Biochemist: An arginine flanked by valines sits on one helix of this site, in an AraC-type helix-turn-helix protein from Actinomycetes.

The target is: MYRERTSRVPGARVWSSTPAPGPTAGSGGLVLPDGCLDLLWRCEGGEGRLLVAGPDTRAHRADGDGRVRWTGLRFAPGHAPALLGVPAHELRDARVPLEDLWSADRVRRLTSAVALADRPGTALEEIARAAPPPDALTARAARLLADDRRVADVAEDLGVGLRWLHRRSLAAFGYSPQVLARVLRLQRAVRALRAGRSPAEVAAGAGFSDQAPLAREVRAFTGRTPRAFQPSAAKRSTDAPSGSRTTA

The starting 69-residue minibinder is: MTLKELVEYFIDLMKDVETEEEADKLFDLFVEAREDEDYDDDEDDDEFEQENFDYFFKEFDKLYKELRR

Predicted starting complex, target first:
Amino acid sequence: MYRERTSRVPGARVWSSTPAPGPTAGSGGLVLPDGCLDLLWRCEGGEGRLLVAGPDTRAHRADGDGRVRWTGLRFAPGHAPALLGVPAHELRDARVPLEDLWSADRVRRLTSAVALADRPGTALEEIARAAPPPDALTARAARLLADDRRVADVAEDLGVGLRWLHRRSLAAFGYSPQVLARVLRLQRAVRALRAGRSPAEVAAGAGFSDQAPLAREVRAFTGRTPRAFQPSAAKRSTDAPSGSRTTA
Amino acid sequence: MTLKELVEYFIDLMKDVETEEEADKLFDLFVEAREDEDYDDDEDDDEFEQENFDYFFKEFDKLYKELRR
């Protein structure tokens, strides 16, 4: 069962996922690109580990066989690199143990603290308590790129060169600006499809010219058609897809 | 034209660049060419778009390093 809440850490959300009885349903177990990085607590058989999930360029299947419990702190684009100490693109499409980024002694103490906590999500928030927000220019870049604008126009609005925007986008978000914009458009489209809107309505609302480019983009990122994300009229179960990443 | 073909075309143009100002203009032209609607109907590149941008940017950084020598 997936659950999610707002976090006291700016730009973050806390989520948890426990194994559901029976098989995965719907588009279940498919983790979609969302422009986010995650700090993760992976618990299996009472053994817990701290991991980092980087931003994804394509969908992938959830890792787990029904025995893994996840708790995650998911950072909006731009919010994780300063905390983690690495540029976002170095973690692209990766899941790494936190000790790959921070000292082993520090991670061991944090692991013990999370393992002893009543609420792992709150413990993850404490780890990230001092995370600085992204600078104002980076935050504005993320907002403009989410707004279906040409990258050249975004750079002009920011008063920066296109090469600078490209470098900043890799470091802050993990993608080139063009790819981040497409990932965020995918997220809007999938959210609307899951809400039951027709593919024509979704295409118009997400900035596609028609259903054909919507379907191509969904296929490119996910390997699926837009129909795969829509609610089934015949469904009566609680298998509604979550927006959760496998590790997130 | 695919993104891969566009990248290869612009990498070939790098051979004629002699100044950082020319390199900046070339980078800008690449971004604008990719965003031109005439290029938006190529679905074969969608899965590998980031990899092709990474390749272009890496080659472009090499160009800047050579121009600064």

Structural biologist: Every structure and binding outcome here is a computational estimate, and none has been measured.

Biochemist: Binder D46 forms a salt bridge with that arginine, target R182, and touches A220, while binder Y64 rests on target R163. Which way do D46L and Y64E shift affinity?

Structural biologist: Upward, by prediction, so this mutant becomes the parent sequence. L46 nestles among target P33, T57, V179, R182, V183 and F221, and E64 pairs with R163 and R167. Both filling a largely hydrophobic pocket and matching charges may help.

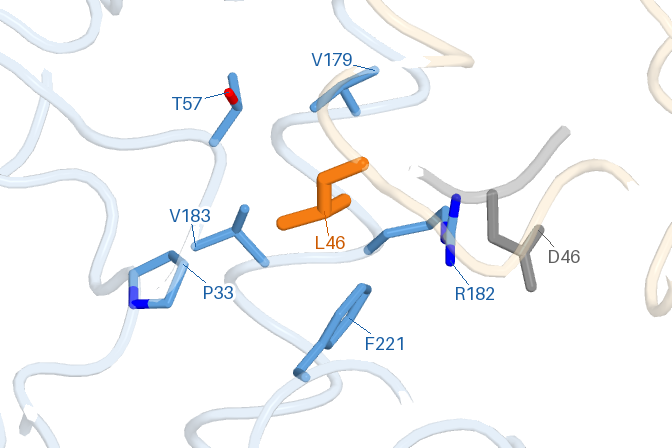
D46L is overlaid near target P33, V179, R182, V183 and F221, with the old side chain gray, the new orange and target residues blue. These views use one predicted model apiece and draw its polar contacts as dashes; the description keeps to bonds found in a majority of the models.

Biochemist: Binder F27 lies against target L162, R163 and H166, and binder F53 against S176, Q178 and V179. Is binding preserved with F27W and F53Y?

Structural biologist: Essentially preserved in the prediction, and the parent sequence stays. Both new rings keep the same neighbours, suggesting room for larger aromatics.

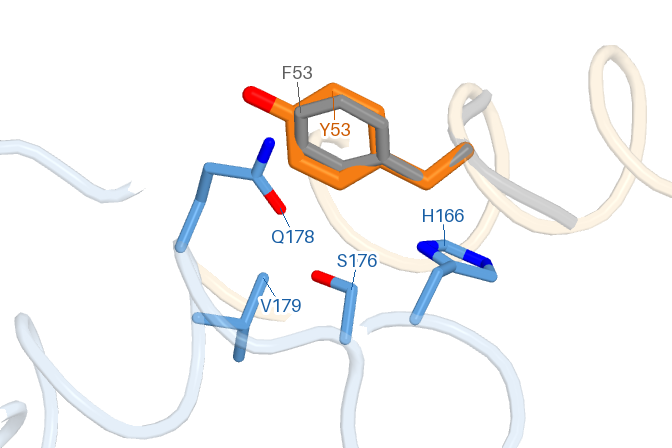
F53Y is shown with target H166, S176, Q178 and V179.

Biochemist: Binder E35 pairs with target R150 and hydrogen-bonds to the V151 and A152 backbone; binder E49 touches V179 and pairs with R182. Which binds more strongly, the E35Y, E49V mutant or its parent?

Structural biologist: The parent, by a wide predicted margin. Both salt bridges go, although binder E32 picks up R150, and Y35 keeps only the V151 hydrogen bond. Tyrosine probably cannot replace a carboxylate spanning two backbone groups, but the mutations aren't separated.

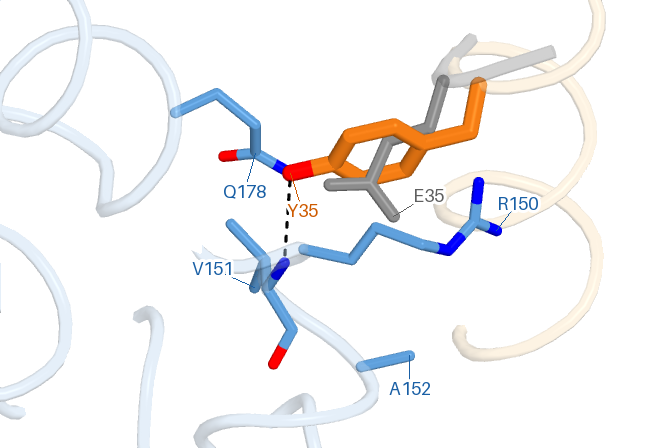
E35Y is shown with target R150, V151 and A152.

Biochemist: Binder E32 grazes target R150, binder F53 meets S176, Q178 and V179, and binder F57 covers H166, R167 and L170. What is the consequence of E32Y, F53Y and F57G?

Structural biologist: Enhanced predicted binding, and all three carry forward. Y32 lies on target A152 and L162, Y53 keeps the old ring's contacts, and G57 hardly reaches H166. The new hydrophobic contact may contribute; the contacts don't explain why losing F57 is tolerated.

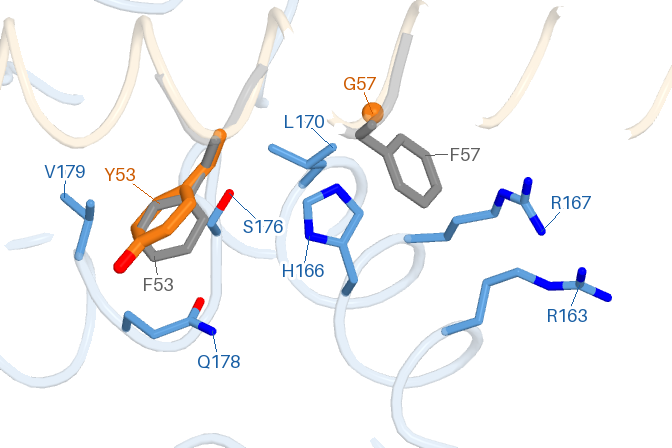
F53Y and F57G are shown with target H166, R167, L170, S176, Q178 and V179.

Biochemist: Binder D45 skims target R182, and binder E47 pairs with R58. Binder Q50 sits among R92, Y175 and V179, hydrogen-bonding to the backbone and side chain of S176. Where do D45E, E47K and Q50E send affinity?

Structural biologist: Sharply downward, by prediction. E45 stays peripheral, K47 puts a positive charge beside R58, and E50 pairs with R92 but loses the backbone bond. Repulsion and the missing amide donor are both plausible causes.

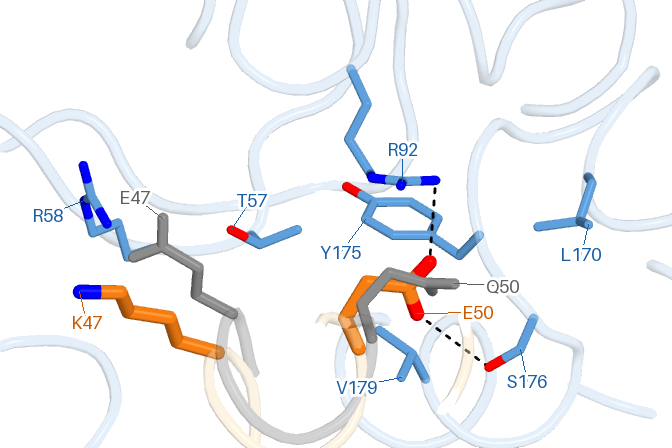
Q50E and E47K are shown with target R58, R92, Y175 and S176.

Biochemist: Binder D40 brushes target S209 and P213, and E47 has its R58 salt bridge. Does binding survive D40E and E47Q?

Structural biologist: Yes, it is computed to be about the same, and neither mutation is kept. E40 has no lasting contact, while Q47 hydrogen-bonds to R58, so a neutral polar partner apparently suffices.

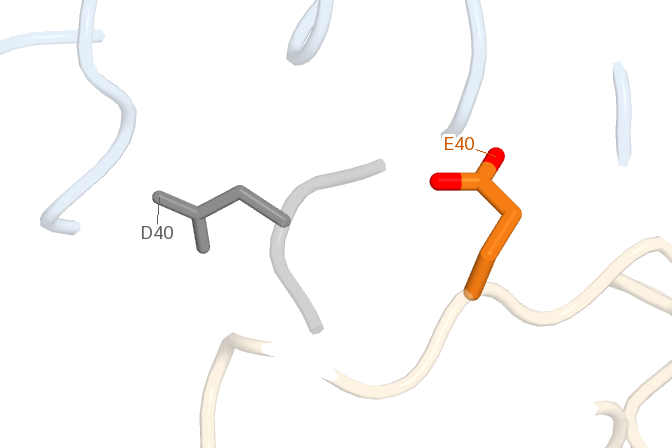
D40E is overlaid, with no target residue close enough to draw.

Biochemist: Binder E35 holds the target backbone at V151 and A152, and binder L46 fills its pocket. How does the E35V, L46V mutant rank against the parent sequence?

Structural biologist: The parent is predicted to bind more strongly. V35 loses the hydrogen bonds, and V46 no longer reaches target P33, V179 or V183. Valine seems too short in the pocket and lacks the polar tip of E35; either could matter.

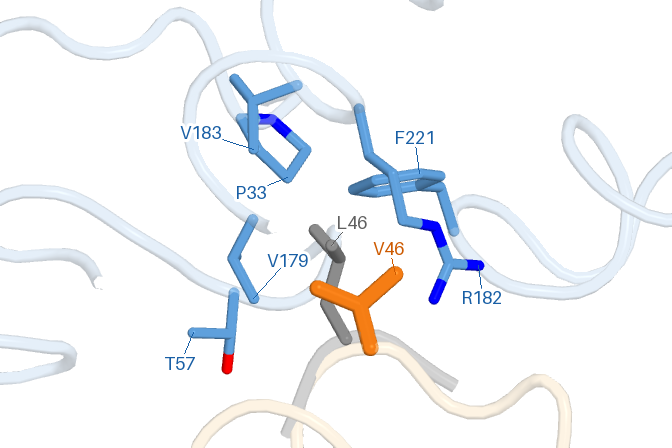
L46V is shown with target P33, T57, V179, R182, V183 and F221.

Biochemist: Besides L46 in that pocket, binder D54 pairs with target R92 and binder F60 leans on R163. What do L46R, D54K and F60D do?

Structural biologist: They greatly reduce predicted binding. No reliable pose emerges, so I can only infer that a charge in the pocket, lysine near R92 or the lost ring is costly.

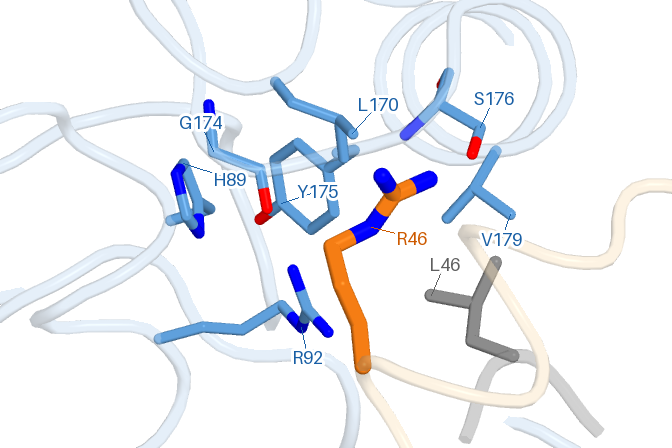
The L46R mutant is laid onto its parent's pose, with target R92, Y175, S176 and V179.

Biochemist: Binder D24 pairs with target R163, binder F27 contacts L162, R163 and H166, and binder Q50 bonds to S176. In which direction do D24K, F27N and Q50M move affinity?

Structural biologist: It is expected to drop steeply, and the binder's placement becomes uncertain. Reversing a charge near arginine, removing a ring and losing hydrogen bonds could each contribute.

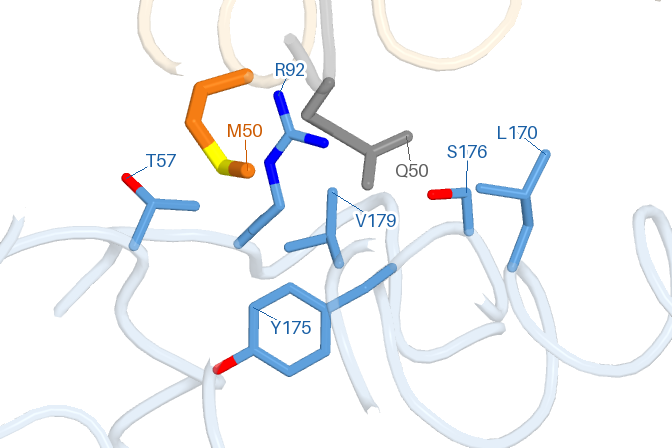
Q50M is shown with target T57, R92, Y175, S176 and V179.

Biochemist: Binder D24 has that R163 salt bridge, and binder D28 touches target L162. Is binding retained with D24I and D28E?

Structural biologist: No, predicted binding is much weaker, without a trustworthy pose. Those few original contacts don't explain so large a loss.

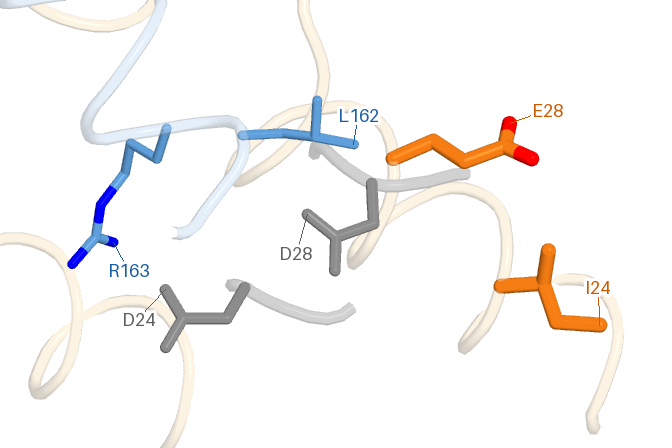
D24I and D28E are laid onto the parent's pose beside target L162 and R163.

Biochemist: Binder Y32 covers target A152 and L162, binder E49 pairs with R182, and binder Y53 meets S176, Q178 and V179. Which is stronger, the parent sequence or the Y32L, E49D, Y53H mutant?

Structural biologist: The parent, as modelled. D49 keeps the salt bridge, but L32 only skims R150 and A152, H53 loses V179, and binder Q50 loses a hydrogen bond to S176. The smaller replacements for tyrosine probably cover the surface less well.

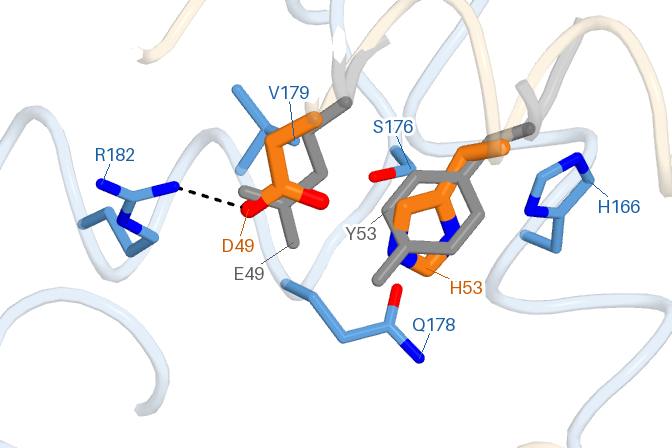
Y53H and E49D are shown with target S176, Q178, V179 and R182.

Biochemist: Binder F27 sits on target L162, R163 and H166, while D42, in the binder's loop, just reaches R182. How would you summarise F27T with D42W?

Structural biologist: Greatly reduced predicted binding, with no dependable pose. Losing the aromatic ring is a plausible cause, though W42 may also interfere.

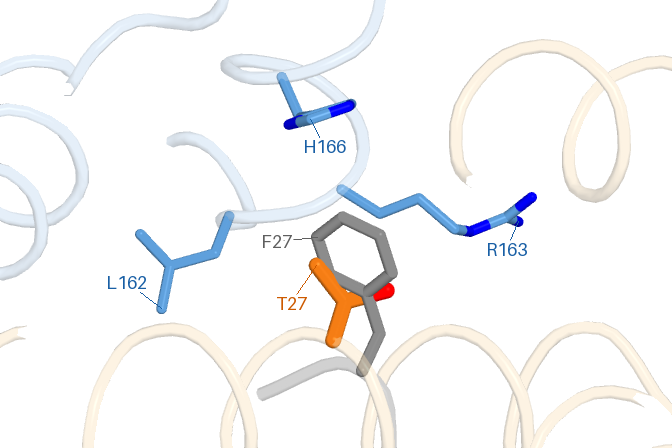
F27T is shown with target L162, R163 and H166.

Biochemist: With F27 on that same patch and binder D36 paired with target R150, which way do F27E and D36G take affinity?

Structural biologist: Far downward, by prediction. E27 touches only R163, G36 loses its partner, and binder Y32 slips off L162. This patch seems to prefer a broad ring to an acid, although glycine could also loosen the helix.

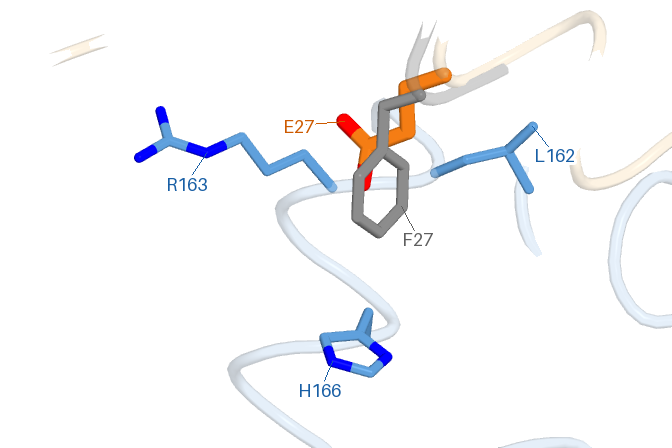
F27E is shown with target L162, R163 and H166.

Biochemist: Binder D24 and E49 form salt bridges with target R163 and R182, respectively, and E49 also touches V179. Is binding preserved with D24E and E49M?

Structural biologist: Preserved and improved in the prediction, making this the parent sequence. E24 has no stable contact, M49 lies against target R182 and F221, and binder D42 replaces D41 as the partner of R216. Methionine may extend the hydrophobic contact around L46, and neither the D24 nor the E49 bridge appears essential.

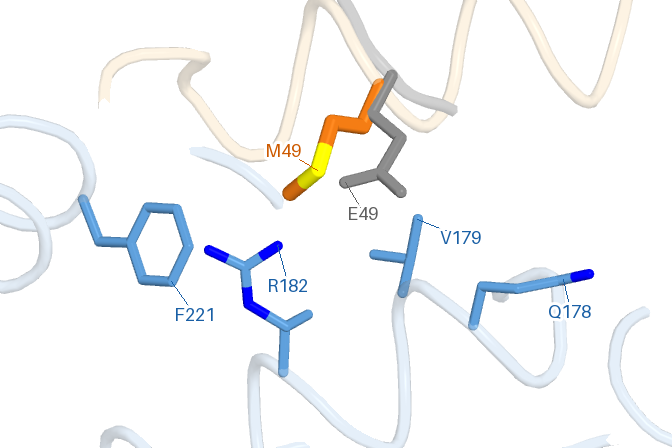
E49M is shown with target Q178, V179, R182 and F221.

Biochemist: Binder E21 and K65 make no persistent target contact. How does the E21K, K65E mutant rank against its parent?

Structural biologist: They look equivalent in predicted binding, so the parent sequence stays. Neither new residue engages the target, which probably explains it.

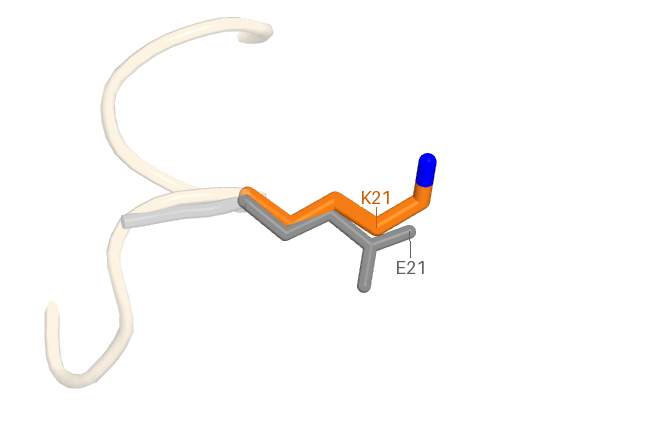
E21K is shown with no target residue close enough to draw.

Biochemist: Which design comes out best overall?

Structural biologist: The one carrying D24E, E32Y, D46L, E49M, F53Y, F57G and Y64E. It has a confidently modelled interface and is predicted to bind far better than the start.

Its sequence is: MTLKELVEYFIDLMKDVETEEEAEKLFDLFVYAREDEDYDDDEDDLEFMQENYDYFGKEFDKLEKELRR

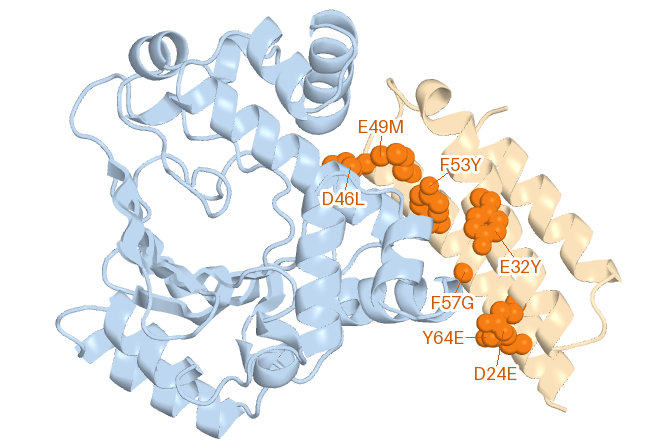
The whole final complex shows the target in pale blue, the binder in pale orange and the mutated side chains as orange spheres.

Biochemist: What does this target want from a binder?

Structural biologist: The predictions favor two helices that combine hydrophobic packing with hydrogen bonds to the target backbone. On the binder's second helix, that means aromatics at 27 and 32 around target L162, and glutamate at 35 for the V151 and A152 backbone. On the third, it means leucine at 46 and methionine at 49 near target F221, glutamine at 50 for S176, and an aromatic at 53 reaching V179. Binder acids at 47, 54 and 64 complement target R58, R92 and R163, though glutamine seems acceptable at 47.

Because the mutations come in groups, each preference is an inference. The predictions disfavor mutants that put positive charges beside the target's arginines, remove the ring at 27, shrink or charge the side chain at 46, or give up the backbone hydrogen bonds made by 35 and 50.